# Side-chain replacements in a nanobody directed at a Butyrivibrio Hpt domain-containing protein

A surface that mixes aromatic and aliphatic side chains with charged ones poses a chemical problem: a binder must cover the nonpolar groups without leaving the polar ones stripped of water and unpaired. The target here, an Hpt domain-containing protein from Butyrivibrio, presents such a site, built mostly from helices.

Target sequence: MDINKIISQIKEIEGTDIETALSYCADDEEIYVETVQDFIEDDRGSAVNEAFIQEDIDSYHINAHALKNLCYTIGLVPLGDKAKELDDAAKAGDFGYIKAHNDELMKAYTDTVSRLTAILNK

Starting nanobody: QVQLQESGGGLVQAGGSLRLSCAASGYIDDIAPMAWYRQAPGKEREFVAAIFANGLTHYADSVKGRFTISRDNAKNTVYLQMNSLKPEDTAVYYCAAIVFPTPDGEFYWGQGTQVTVSS

All structures and effects described here come from computation, not from experiment. Numbering runs sequentially along each chain and follows no antibody scheme. Target residues are labelled as such, and all others belong to the binder. Each mutant is made from, and compared with, the current lead, which at first is the starting nanobody.

## N54T

N54, in CDR2, rests against target D42 and L70. Replacing it with threonine has a positive predicted effect, and the mutant becomes the current lead. T54 stays against target D42 and forms a hydrogen bond with target D38. Its short, branched side chain probably suits this acidic patch by offering both a hydroxyl and a small packing surface.

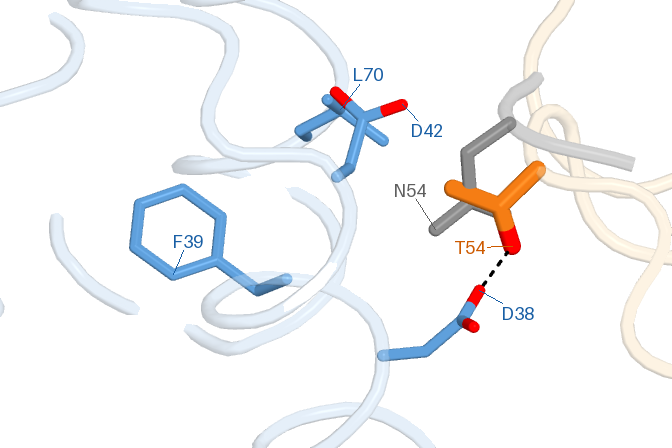
N54T beside target D38, F39, D42 and L70, with the old side chain in gray, the new one in orange and target residues in blue. Dashes in these pictures mark polar contacts in a single prediction; the description keeps to bonds found in a majority of the models.

## P33F

P33 of CDR1, which only grazes target T73, is changed to phenylalanine. The predicted effect is positive, and F33 is carried forward. The ring lies against target Y24 and T73, apparently filling space that proline cannot reach. The gain comes even though the hydrogen bond from T54 to target D38 is lost.

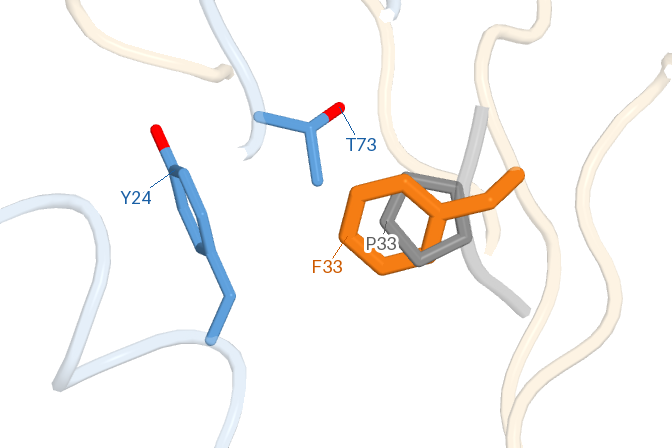
P33F with target Y24 and T73.

## D104V

In CDR3, D104 places its carboxylate near that of target D17. Valine at this position gives a positive predicted effect and joins the current lead. V104 contacts target T20, so the benefit plausibly combines relief of charge repulsion with a little nonpolar packing.

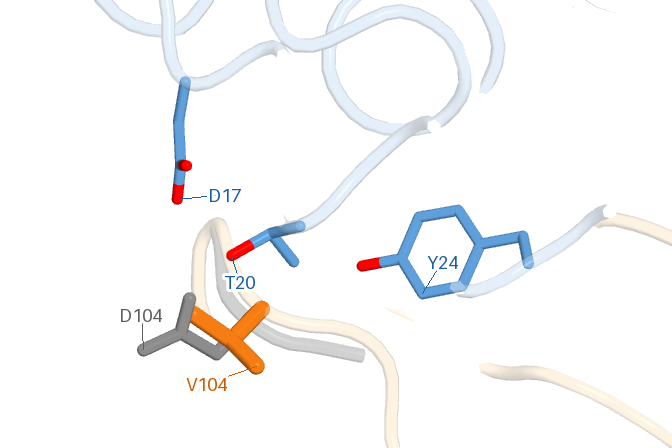
D104V with target D17, T20 and Y24.

## F100K

F100 of CDR3 nestles among target Y24, N69, Y72 and T73, while its backbone forms a hydrogen bond with target K68. With lysine in its place, the predicted effect is strongly negative, and the current lead stands. No reliable model of the complex emerges, so new contacts cannot be described. A flexible, charged chain is presumably a poor substitute for a ring packed against two tyrosines.

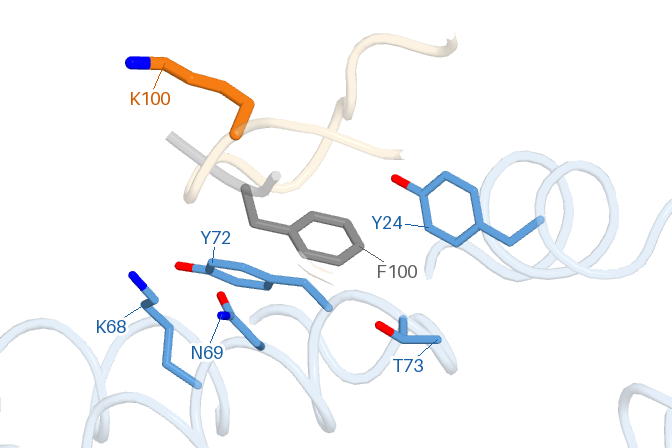
F100K with target Y24, K68, N69, Y72 and T73.

## F33Y, F100R and P103D

This mutant adds a hydroxyl to F33, which contacts target Y24 and T73, and puts arginine in the F100 site. It also substitutes aspartate for CDR3 residue P103, which lies on target Y72 and V77. Together the replacements have a strongly negative predicted effect, and none is kept. The binder can no longer be placed with confidence. Two new charges on largely nonpolar contacts are a likely cause, but the three contributions cannot be separated.

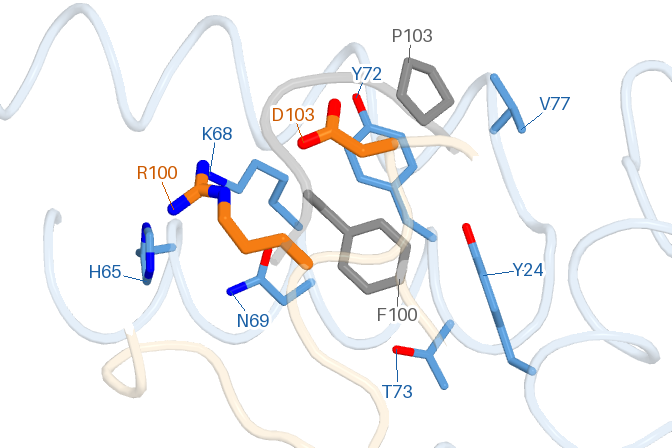
F100R and P103D with target residues including Y24, N69, Y72, T73 and V77.

## D30E and F100S

D30 in CDR1, at the fringe of target H65 and N69, becomes glutamate, and F100 trades its ring beside target Y24 and Y72 for serine. The predicted effect is sharply negative, leaving the current lead unchanged. E30 reaches target H65, but S100 only brushes target N69, and F33 loses target T73. Removal of the ring probably dominates, although it is not isolated here.

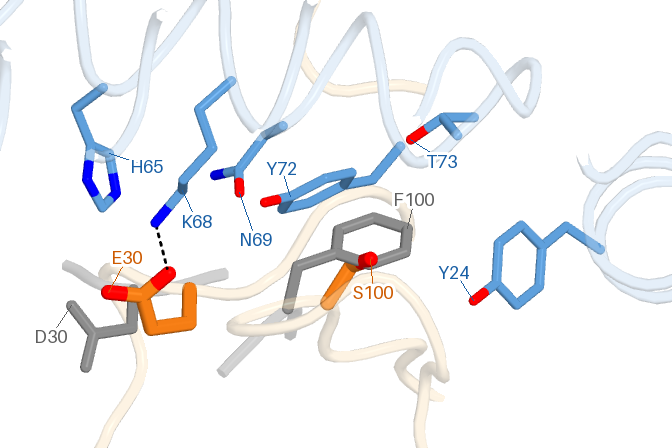
F100S and D30E with target Y24, H65, K68, N69, Y72 and T73.

## A53L and Y59R

Two CDR2 residues change: A53, which has no consistent target contact, to leucine, and Y59, which skims target I31, to arginine. The pair has a positive predicted effect, and both enter the current lead. L53 covers target A66 and L70, whereas R59 makes no lasting contact. Hydrogen bonds also appear from D30 to target H65 and from T54 to target D38. The added hydrophobic packing is a plausible explanation, though a contribution from R59 cannot be excluded.

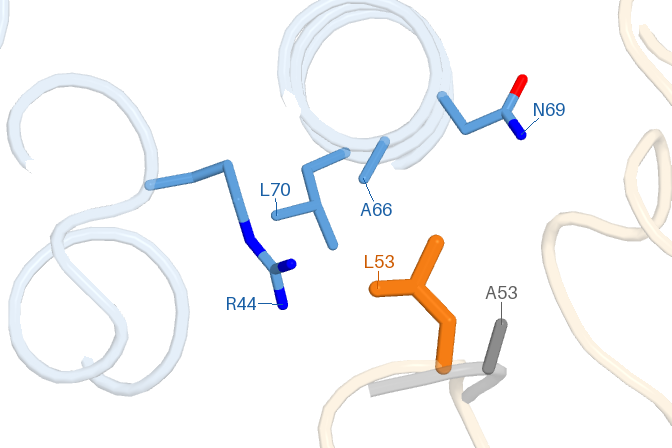
A53L with target R44, A66, N69 and L70.

## T54G

T54 now forms a hydrogen bond with target D38 and sits against target D38, D42 and L70. Reducing it to glycine is negative in predicted effect, so threonine stays. G54 retains only a faint contact with target D42, and nearby L56 loses target E34 and T35. This suggests that threonine both engages the acidic patch and helps position CDR2.

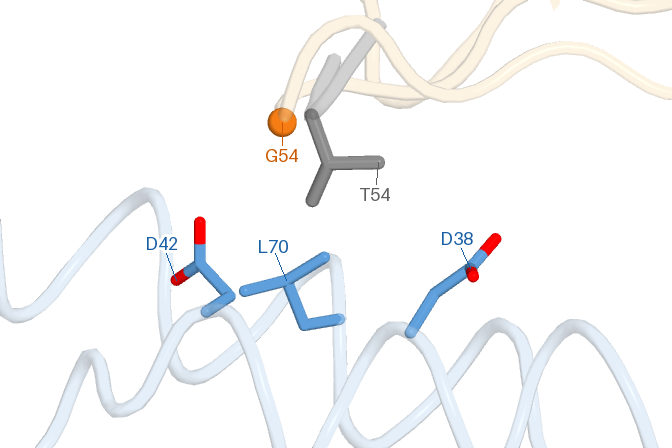
T54G with target D38, D42 and L70.

## T54N, P103A and V104D

T54, the partner of target D38, reverts to asparagine, and V104, in light contact with target T20 and Y24, reverts to aspartate. P103, on target Y72 and V77, becomes alanine. A large negative predicted effect follows, and the mutant is dropped. A103 keeps both of proline's partners, but N54 lacks the hydrogen bond to target D38, and D104 again approaches target D17. The result agrees with the earlier single replacements at 54 and 104, while the role of alanine remains unknown.

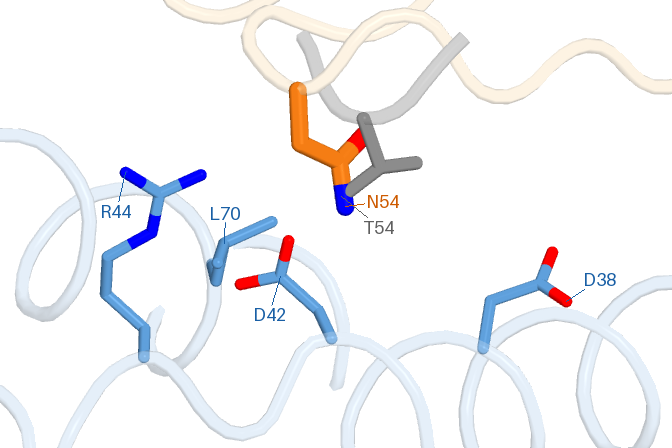
T54N with target D38, D42, R44 and L70.

## D30N, V104L and F107L

Asparagine replaces D30, which is hydrogen-bonded to target H65. Leucines replace V104, loosely touching target T20 and Y24, and F107, a CDR3 ring resting on target Y24. The predicted effect is strongly negative, and the current lead is retained. N30 loses the hydrogen bond, L104 only grazes target Y24, and L107 has no stable contact. L53 also parts from target A66 and L70. Several losses probably add up, and no single replacement can be blamed.

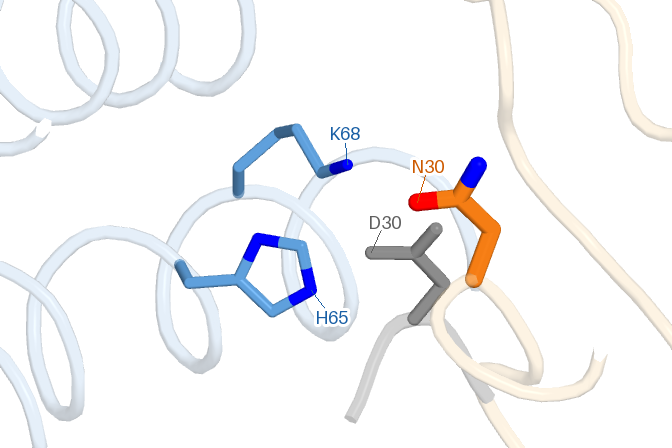
D30N with target H65 and K68.

## I98V

I98 in CDR3 has no persistent target contact in the current lead. Shortening it to valine is neutral in predicted effect, and the lead keeps isoleucine. V98 is likewise out of contact, which may explain why one methyl group matters so little.

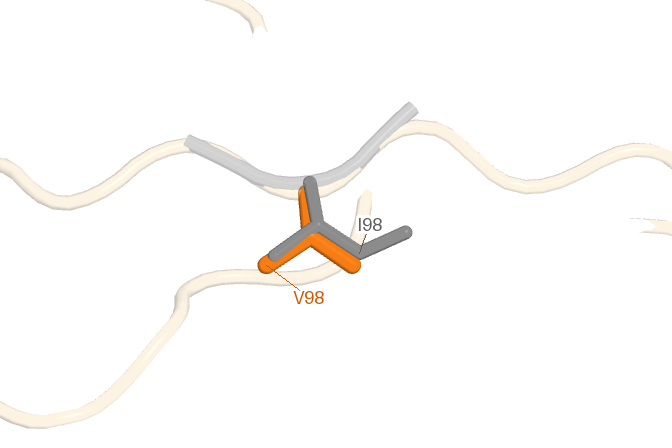
I98V, with no target residue near enough to be drawn.

## F100N and T102F

F100, set among target Y24, N69, Y72 and T73, becomes asparagine, while T102 of CDR3, at the edge of target Y72, becomes phenylalanine. This combination has a strongly negative predicted effect and is not adopted. F102 meets target Y72 and V77, and P101 gains contacts with both target tyrosines. However, N100 disengages, and P103 and F107 lose their packing. The loop seems to rearrange, and a ring two positions along does not make up for the losses.

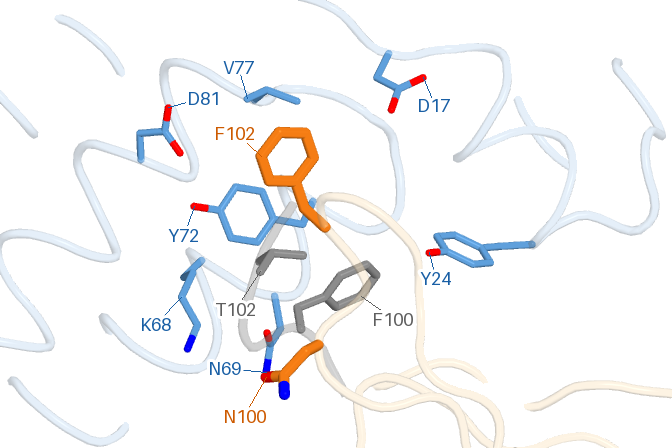
F100N and T102F with target residues including Y24, N69, Y72 and V77.

## H58S, F100W and P101W

H58 of CDR2, which contacts target I31 and E34 and forms a hydrogen bond with target T35, becomes serine. Tryptophans replace F100, beside target Y24 and Y72, and P101, which just reaches target K84. The predicted effect is markedly negative, and all three are discarded. S58 keeps only target I31, W100 preserves the phenylalanine's contacts except target N69, and W101 adds none. F33, F52 and L53 each lose a contact. Extra bulk in CDR3 may unseat the binder, but the smaller residue at 58 could also be responsible.

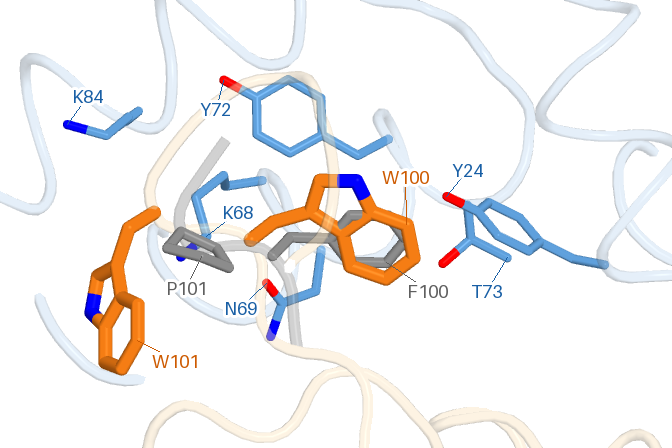
F100W and P101W with target Y24, K68, N69, Y72, T73 and K84.

## I31D

The binder's own I31, in CDR1, makes only slight contact with target N69. Aspartate here produces a strongly negative predicted effect, so isoleucine remains. D31 lies against target H65 and forms a backbone hydrogen bond with target N69, while D30 loses its bond to target H65. These contacts do not explain so large an effect. One possibility is that a third consecutive aspartate, after D29 and D30, disturbs the loop.

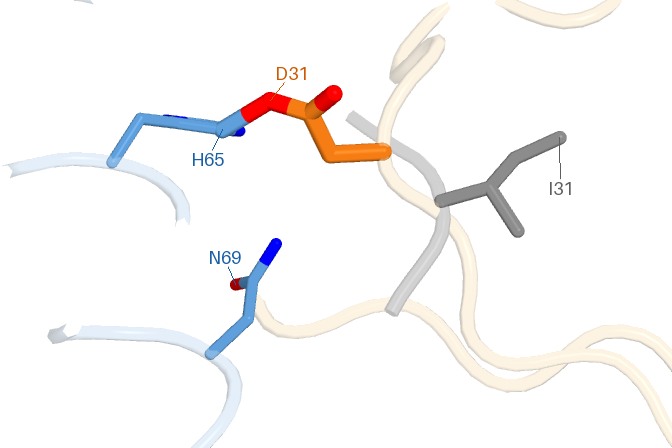
Binder I31D with target H65 and N69.

## L53I, L56F and H58Y

In CDR2, isoleucine replaces L53 on target A66 and L70, and phenylalanine replaces L56 on target E34, T35 and D38. Tyrosine replaces H58, which engages target I31, E34 and T35. The predicted effect is essentially nil, and the current lead stays. I53 and F56 keep their predecessors' partners, while Y58 contacts target C25 and I31 and forms a hydrogen bond with the backbone of target Y24. The bond from D30 to target H65 is lost. These positions may tolerate related side chains, or gains and losses may cancel.

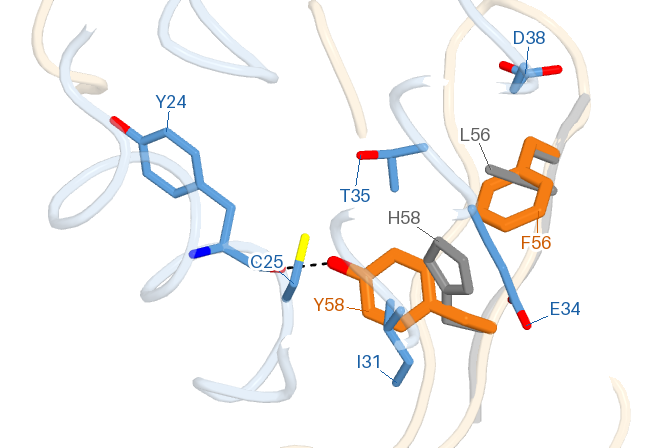
L56F and H58Y with target Y24, C25, I31, E34, T35 and D38.

## I28T, I98V and F107W

I28 in CDR1 and I98, neither in regular contact with the target, become threonine and valine, and F107 on target Y24 becomes tryptophan. The predicted effect is positive, and this mutant becomes the current lead. W107 stays on target Y24, V98 brushes it, and T28 remains out of contact. L53 additionally reaches target N69. Because I98V alone is neutral, broader coverage of the tyrosine by the indole is a reasonable guess, but it is not separated from the effect of I28T.

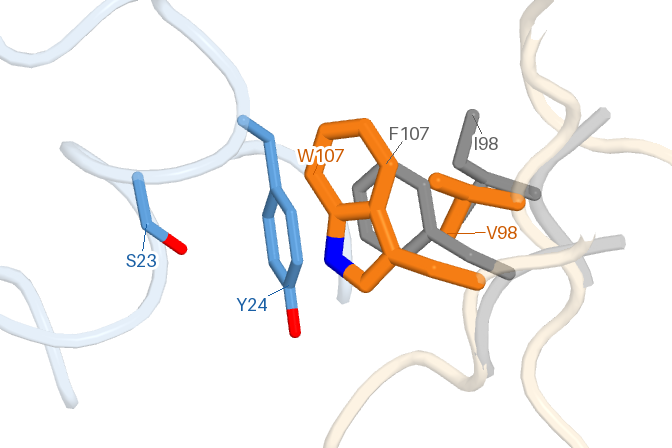
F107W and I98V with target S23 and Y24.

## L53I and F100Y

L53, now against target A66, N69 and L70, changes to isoleucine, and F100 gains a hydroxyl among target Y24, N69, Y72 and T73. The pair is negative in predicted effect and is not kept. I53 loses target N69, whereas Y100 preserves the ring's contacts and adds hydrogen bonding to target T73. That bonding may not repay the cost of removing the hydroxyl from water, or the reduced packing at 53 may be at fault.

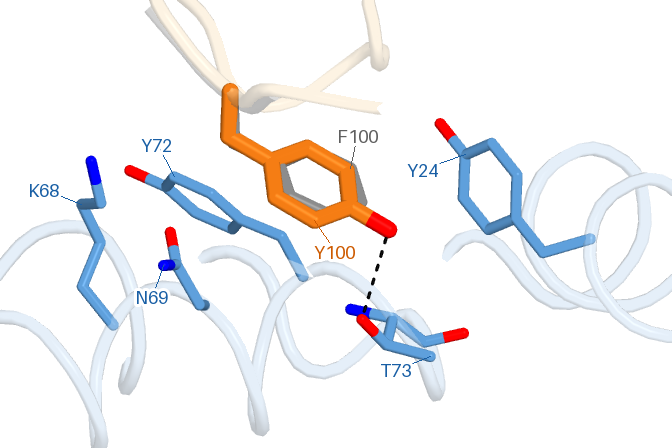
F100Y with target Y24, K68, N69, Y72 and T73.

## The combined replacements

The best design of the series carries I28T, P33F, A53L, N54T, Y59R, I98V, D104V and F107W. Relative to the starting nanobody, their predicted effect is strongly positive, and the interface is modelled with confidence.

Final sequence: QVQLQESGGGLVQAGGSLRLSCAASGYTDDIAFMAWYRQAPGKEREFVAAIFLTGLTHRADSVKGRFTISRDNAKNTVYLQMNSLKPEDTAVYYCAAVVFPTPVGEWYWGQGTQVTVSS

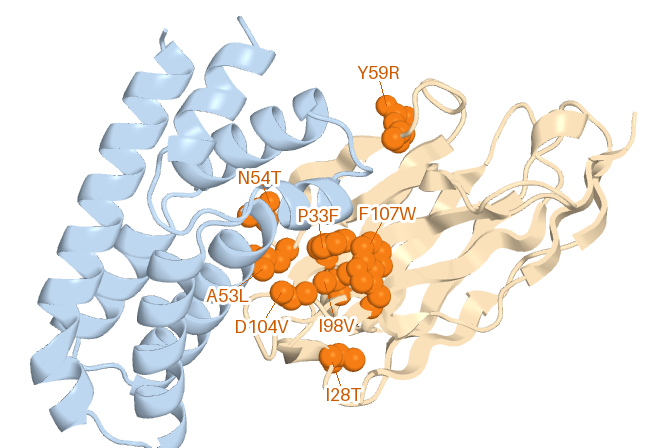
The whole final complex, with the target in pale blue, the binder in pale orange and side chains that differ from the start as orange spheres.

## What the predictions favor at this site

The predictions favor aromatic side chains gathered around target Y24: phenylalanine at 33 and 100, and a large ring at 107. F100 also spans target N69, Y72 and T73, and every mutant that alters it fares worse, although only lysine is tested alone. P103 extends the nonpolar contact to target V77, and the G105 backbone forms a hydrogen bond with target Y24.

In CDR2, the models favor leucine at 53 over target A66 and L70, and threonine at 54 beside target D38 and D42. A hydrophobic residue at 56 and a hydrogen-bonding ring at 58 accompany them, with some apparent latitude. In CDR1, the favored design keeps D30 paired with target H65 and isoleucine at binder position 31.

The predictions argue against acidic side chains at binder positions 31 and 104, the latter being close to target D17 and better served by valine. They also disfavor glycine or asparagine at 54, and charged or small polar residues at 100.